# Reading a nanobody interface, swap by swap

The surface this nanobody covers is a patch of beta strands and neighboring loops, with aromatic and charged side chains close together. It belongs to a secretion system C-terminal sorting domain-containing protein from an unclassified Bacteroidota bacterium.

The target: MFFVLFARSRLSYPNPSSGQVTVRYALPEAAHVEMALFDMLGRRMQELASESQSARSHRLTFDTEGLSSGMYFIHMRADDFTATQAVTIVK

The starting nanobody: QVQLVESGGGLVQAGGSLRLSCAASGRTLDTVTIGWFRQAPGKEREIVGAIDLFFRRTYYADSVRGRVTISRDYAQNTVYLQMNSLKPEDTAVYYCAAQVSPGAKRVTDPSDYDYWGQGTQVTVSS

Co-folded model of the target and the binder:
Amino acid sequence: MFFVLFARSRLSYPNPSSGQVTVRYALPEAAHVEMALFDMLGRRMQELASESQSARSHRLTFDTEGLSSGMYFIHMRADDFTATQAVTIVK
Amino acid sequence: QVQLVESGGGLVQAGGSLRLSCAASGRTLDTVTIGWFRQAPGKEREIVGAIDLFFRRTYYADSVRGRVTISRDYAQNTVYLQMNSLKPEDTAVYYCAAQVSPGAKRVTDPSDYDYWGQGTQVTVSS
Repeated sequence: MFFVLFARSRLSYPNPSSGQVTVRYALPEAAHVEMALFDMLGRRMQELASESQSARSHRLTFDTEGLSSGMYFIHMRADDFTATQAVTIVK
Repeated sequence: QVQLVESGGGLVQAGGSLRLSCAASGRTLDTVTIGWFRQAPGKEREIVGAIDLFFRRTYYADSVRGRVTISRDYAQNTVYLQMNSLKPEDTAVYYCAAQVSPGAKRVTDPSDYDYWGQGTQVTVSS
């Protein structure tokens, strides 16, 4: 069973840092994982993963610096499985 | 709301080629997965292939691998299924379908598709 546990946007103040998003997911079997952040027009904003990963729970974190406030998609592909999670980034 | 309309079906001789179109309206096909399925009389609907338009990655069922290609026309909001070296066993109603809802999906599972076209008949004569 593949799933994306959740992704949350966090904006860090008062310094200039843009905050971080954590993505958690589990792979029931080893797979080649592609994961990226996309805007609403389908433009790839950041590559988050492109590698073989083992059958276990995974976590990755990425920085939203340089991204405008708005809605984005985290989209993952692992073999014939896909997962999509909408995420709102607030600056 | 997405509406999908298939076209390009028809009668073709074995060994021939045919290109099916899946035209979408209601939203652009930028952040979706489009699947092509087929259903022969007396059989269950089965995957032919799919395209993940986030990554522009394709999947093809073993029964058609090497004979079909899925492509996208960005200007026309349309996905194509090019079928070559057609065989009588390819005779079926062909459907396009879209995965739009968020969450975990398998590209091969018809129950994971939210929107379906009406289908277009492909008949391959020997």

Every structure and binding effect here comes from computation, not laboratory measurement. Residues are numbered sequentially along each chain, with no antibody numbering scheme. Each variant is built on the working design, the best so far, and compared with it. All swaps are in the binder.

## CDR2 and CDR3 on the strands

What is the expected effect of F55Y in CDR2? Binding is expected to weaken sharply. F55 lies against the target's E34, M35, A36, F38, R44, H75 and R77, while the tyrosine variant has no reliable bound pose. The site may lack room for the added hydroxyl.

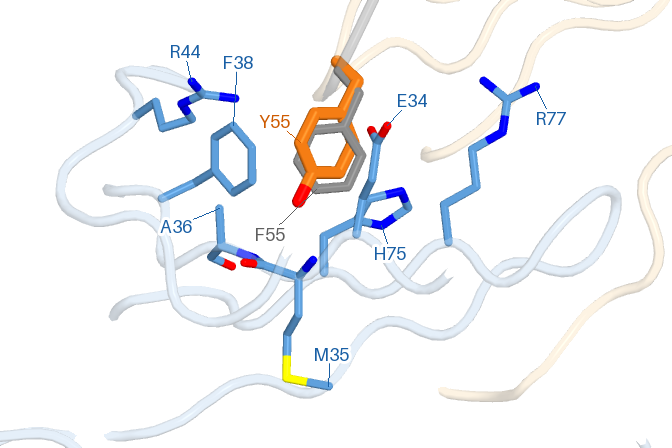
F55Y near the target's A36, F38 and H75, with the old side chain gray, the new one orange and target residues blue. Only one of the repeated predictions is pictured each time, with dashes for its possible hydrogen bonds; the text goes by what most predictions agree on, which may be fewer bonds.

Would R106I in CDR3 change how the nanobody binds? Yes, it is predicted to bind far more weakly. R106 forms a salt bridge with the target's D80, which isoleucine cannot do. That loss may matter, but no trustworthy pose emerges to confirm it.

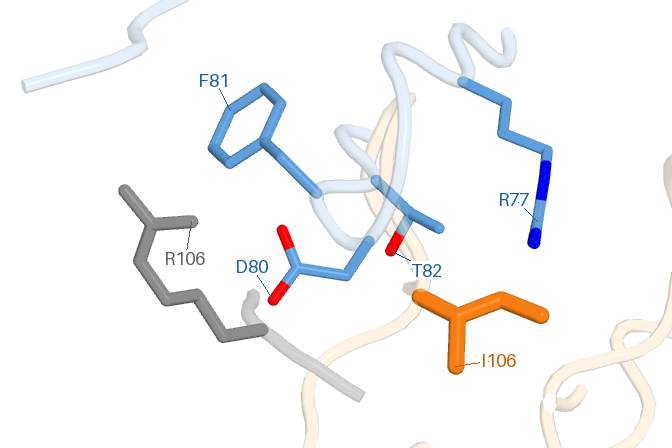
R106I laid onto the earlier design's pose, near the target's D80 and F81.

How does predicted affinity respond to D52T with F54Y in CDR2? It falls steeply. D52 hydrogen-bonds to the target's H75 and pairs with R77, while F54 rests on F38, F73, H75 and T84. The variant cannot be placed with confidence, and either swap could be responsible.

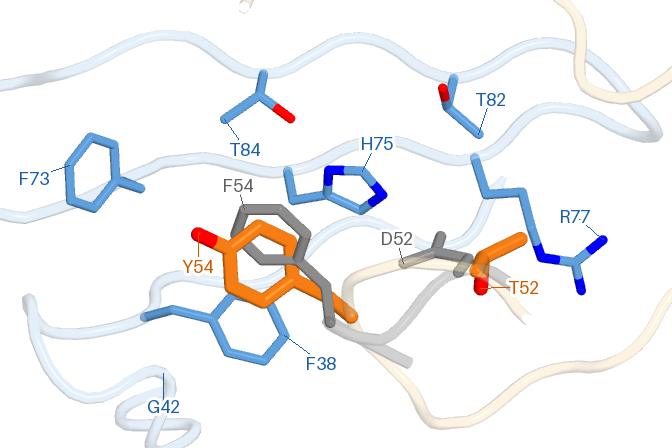
D52T and F54Y near the target's F38, F73, H75 and R77.

What should we expect from R57K in CDR2 with V107I in CDR3? Stronger predicted binding, so both enter the working design. Lysine keeps the salt bridge to the target's E34 and gives up arginine's contact with the like-charged R77. The larger isoleucine preserves a backbone hydrogen bond to D80 and adds packing on R77 and T82. Either could supply the gain.

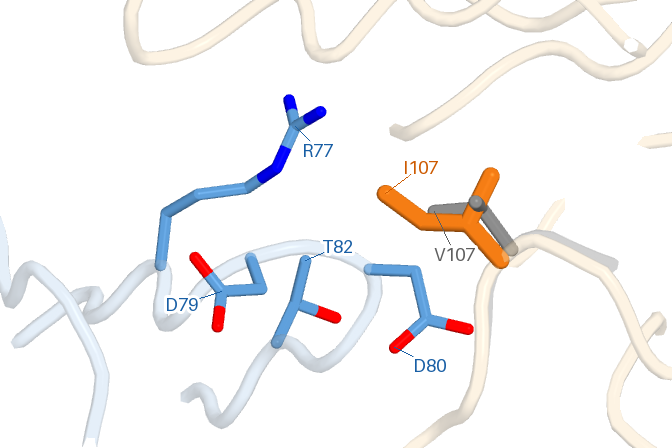
V107I beside the target's R77, D80 and T82.

Would D52Q with F55S make a difference? Yes, modelled binding is much weaker, with no dependable pose. Glutamine removes the charge facing the target's R77, and serine removes the ring spanning A36, F38 and H75. Their separate costs are unknown.

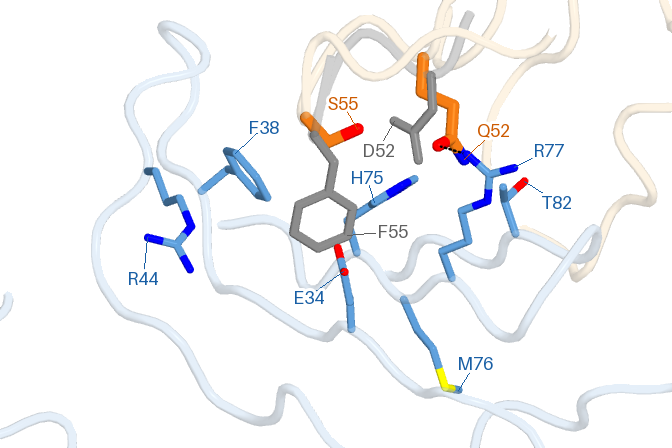
D52Q and F55S near the target's F38, H75 and R77.

Where does predicted affinity go with F55I and T58W? Far down, again without a convincing pose. Isoleucine is hydrophobic but may fit poorly where a flat ring sat. Tryptophan also adds bulk where the binder's T58 only grazed the target's R77, so the cause is unresolved.

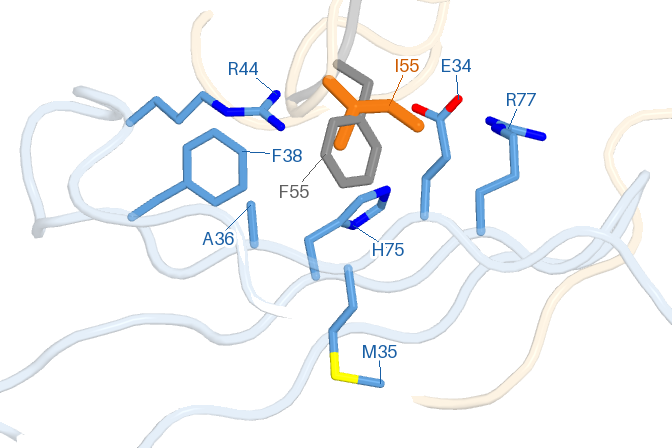
F55I near the target's A36, F38, R44 and H75.

## Around the target's D80 and L41

What is Y59R in CDR2 expected to do? It should enhance binding, by the prediction, and it joins the working design. Tyrosine hardly reaches the target's R77, whereas arginine forms a salt bridge with D80. The binder's R106 loses its own bridge to D80, so this acid appears better served from position 59.

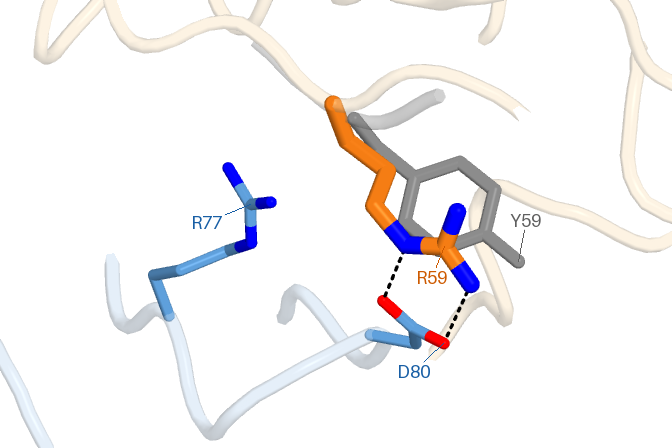
Y59R beside the target's R77 and D80.

Would D30G in CDR1 with R59Y bind any differently? Yes, more weakly in the model. Glycine gives up packing on the target's L41, and tyrosine hands D80 back to the binder's R106. Undoing the previous gain plausibly contributes, though the glycine's share is unknown.

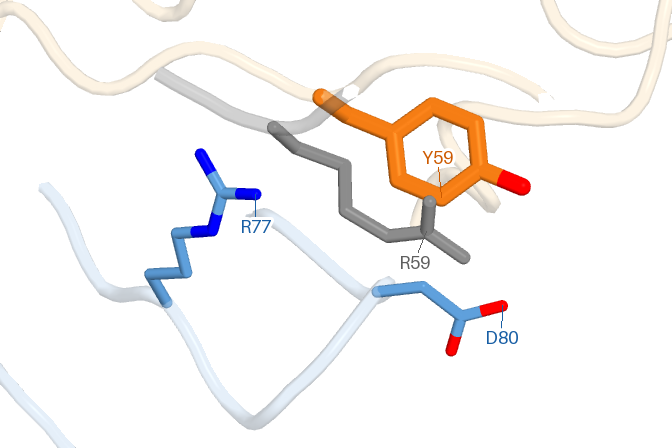
R59Y beside the target's R77 and D80.

## The aromatic patch and the T84 strand

What happens to predicted affinity with F54G and K105R in CDR3? It falls. Glycine strips away the ring covering the target's F38, F73, H75 and T84, and the binder's T31 also leaves F73. Position 105 keeps its backbone hydrogen bond to T82, making the lost packing the likelier cause.

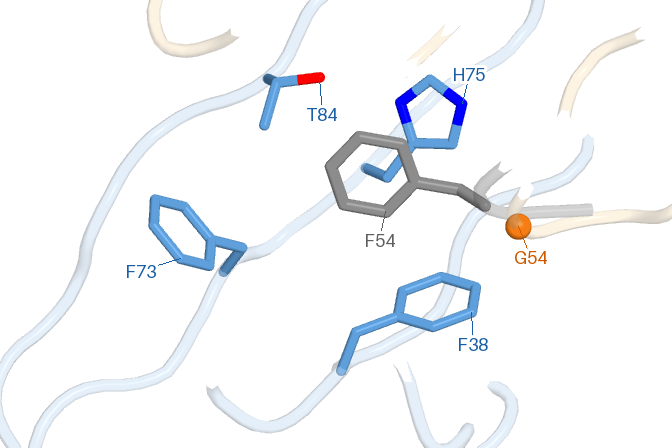
F54G near the target's F38, F73, H75 and T84.

What effect should F54Y with F55S have? They are expected to diminish binding. Y54 retains all of phenylalanine's partners, but S55 merely brushes the target's R77, which points to the vacated site. Binder contacts from T31 to F73 and G103 to T84 also disappear.

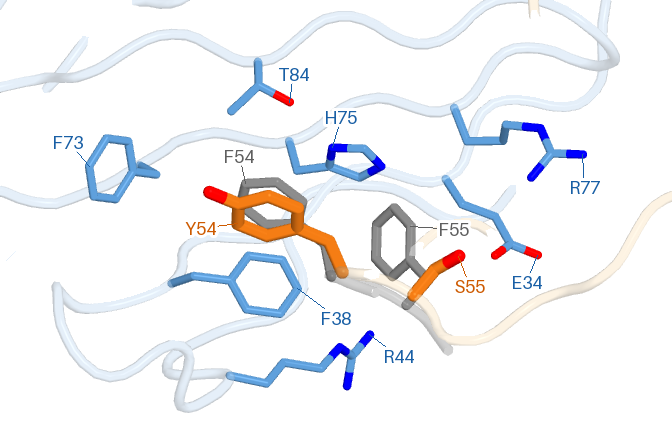
F54Y and F55S near the target's F38, F73, H75 and R77.

Would D30A with P102G in CDR3 alter binding? Yes, it is predicted to strengthen, and both swaps are kept. Alanine only skims the target's L41 and G42. G102 takes over from the binder's G103 in a backbone hydrogen bond to T84, and S101 now packs on T84 too. Glycine's flexibility may let the loop settle against the strand, but neither swap is tested alone.

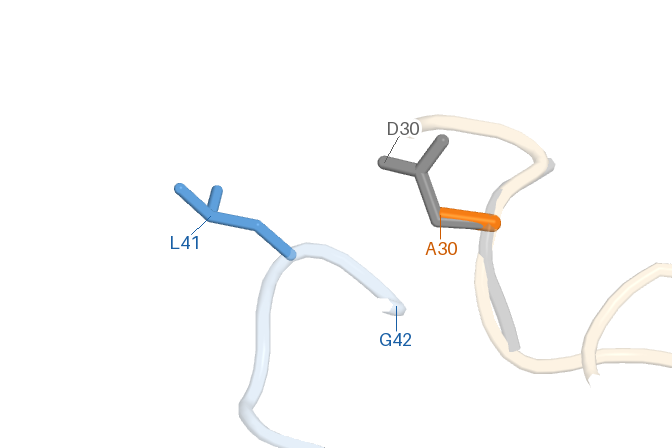
D30A near the target's L41 and G42.

How does predicted affinity move with F54R and S101P? It holds about steady, so the working design stays. Arginine still lies on the target's F38 and H75 but leaves F73 and T84, both of which P101 touches. The binder's T31 also loses F73. Proline may be compensating for the missing ring.

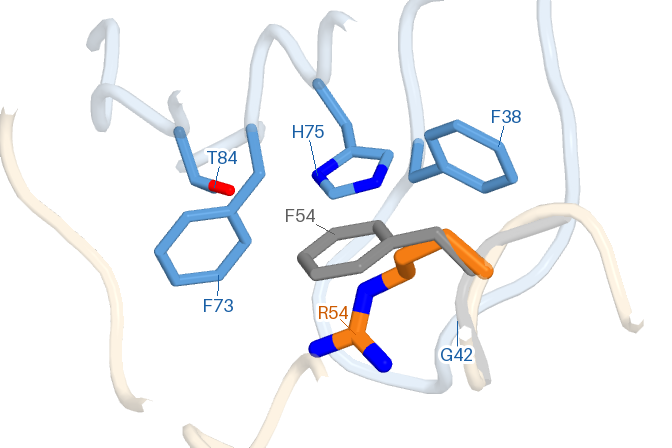
F54R near the target's F38, F73 and H75.

## Along the target's T82

What is the expected effect of T33Y in CDR1 with Q99H in CDR3? Essentially none, and neither is kept. Y33 gains packing on the target's T82, which position 99 scarcely reaches either way. Meanwhile the binder's D52 loses its salt bridge to R77, and R59 sits near that like charge. Gains and losses may cancel.

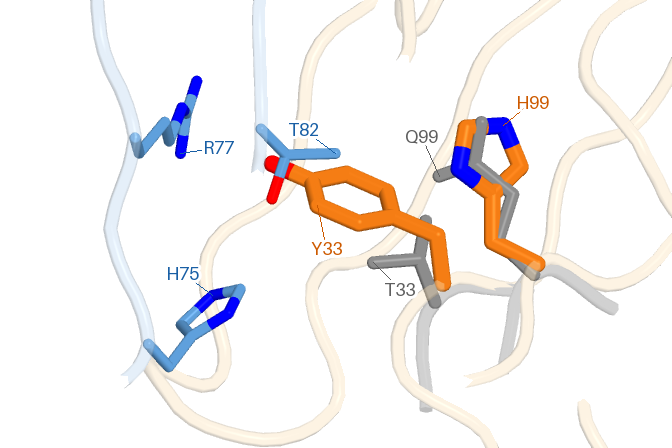
T33Y and Q99H near the target's H75, R77 and T82.

Would S101D with I107P change binding? Not appreciably in the model, so the working design stands. D101 packs on the target's T84 as serine did. Proline has no backbone NH, and position 107 loses its hydrogen bond and packing with D80. New contacts, from the binder's V32 to T84 and K57 to R77, may offset that.

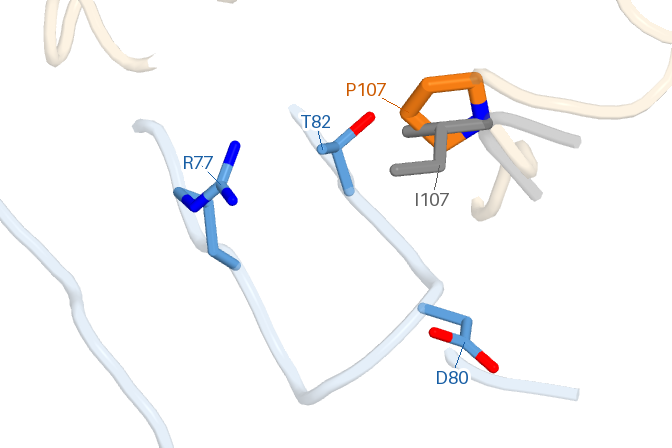
I107P near the target's R77, D80 and T82.

What does predicted affinity do with F54Y and A104F in CDR3? It drops sharply, and no credible pose remains. A104 sits against the target's F3, where a large ring may not fit. Y54 kept its contacts in an earlier variant, which casts suspicion on A104F without isolating it.

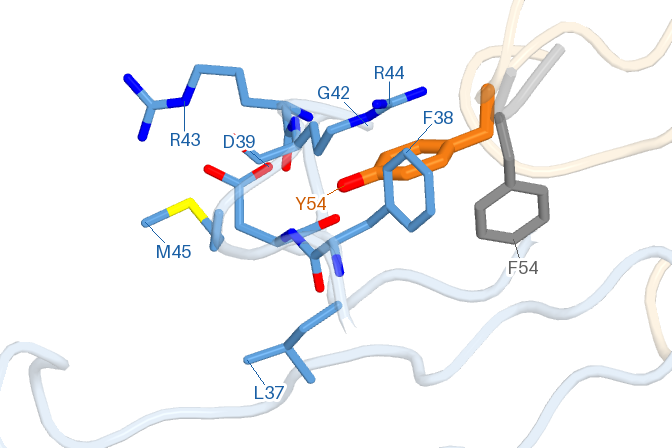
F54Y laid onto the earlier design's pose, near the target's F38, G42 and R44.

What should T33R with A104S do? They are expected to leave binding about the same and are not adopted. Serine, still small, stays against the target's F3, and R33 hydrogen-bonds to T82. Losses elsewhere may balance this, including binder D52's bridge to R77 and F54's contact with T84.

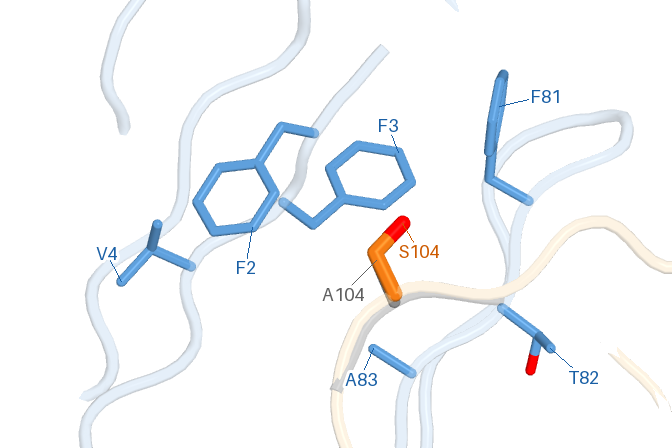
A104S near the target's F3, F81 and T82.

Would K105R alone make any difference? Essentially none is predicted, and lysine stays. Both residues bond to the target's T82 through the backbone, which probably explains the tolerance. This also supports F54G as the costly swap in their earlier pairing.

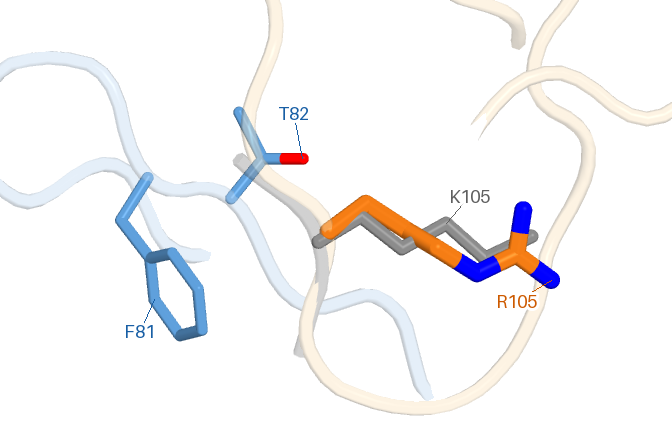
K105R beside the target's F81 and T82.

## Between the target's A36 and T84

How does predicted affinity change with F55W and G102P? It falls a long way. Tryptophan touches the same target residues as phenylalanine. Proline returns the T84 hydrogen bond to the binder's G103, and S101 loses its packing there. These contacts do not explain so large a drop, though the bigger ring may fit badly.

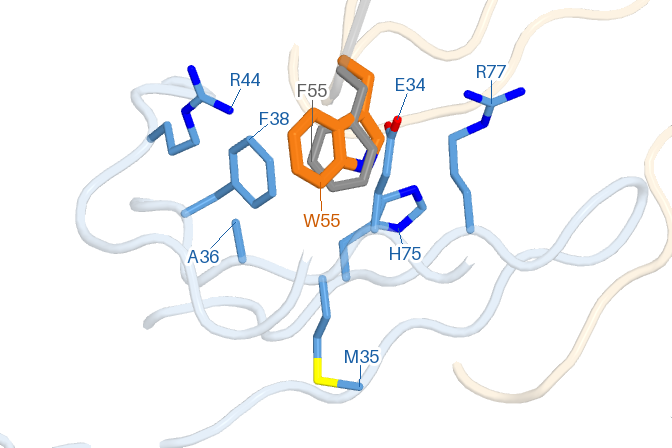
F55W among the target's E34, A36, F38, H75 and R77.

## What this target wants

The best design overall carries D30A, R57K, Y59R, P102G and V107I. It is predicted to bind far better than the starting nanobody, with a confidently modelled interface.

Its sequence: QVQLVESGGGLVQAGGSLRLSCAASGRTLATVTIGWFRQAPGKEREIVGAIDLFFRKTRYADSVRGRVTISRDYAQNTVYLQMNSLKPEDTAVYYCAAQVSGGAKRITDPSDYDYWGQGTQVTVSS

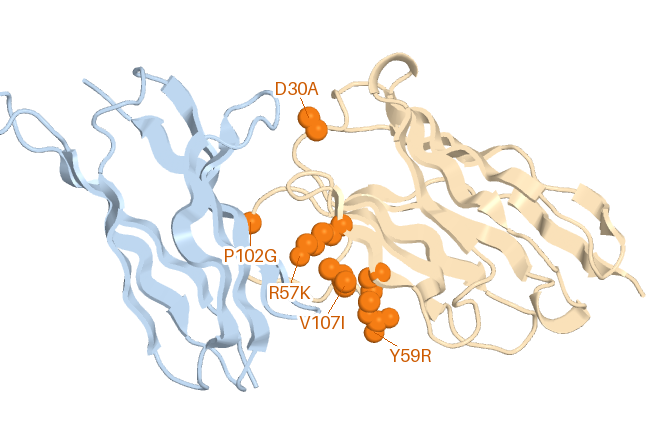
The final complex, with the target pale blue, the binder pale orange and side chains that differ from the start as orange spheres.

The predictions favor phenylalanine at binder position 55, against the target's A36, F38 and H75. Every variant replacing it fares worse, although only tyrosine is tested alone. Position 54 seems to need bulk over F38 and H75: phenylalanine serves, and arginine is tolerated alongside P101.

Around those rings, the models favor complementary charge, with K57 facing the target's E34, R59 facing D80, and D52 by H75 and R77. The binder's R106 ends up against F81 and is best left alone, given the result with isoleucine.

CDR3 holds the target's T84, T82 and D80 through backbone hydrogen bonds from G102, K105 and I107, and it tolerates several swaps. The predictions favor glycine at 102 and a small residue at 104. They argue against resizing the ring at 55, emptying position 54 or leaving D80 without a positive partner.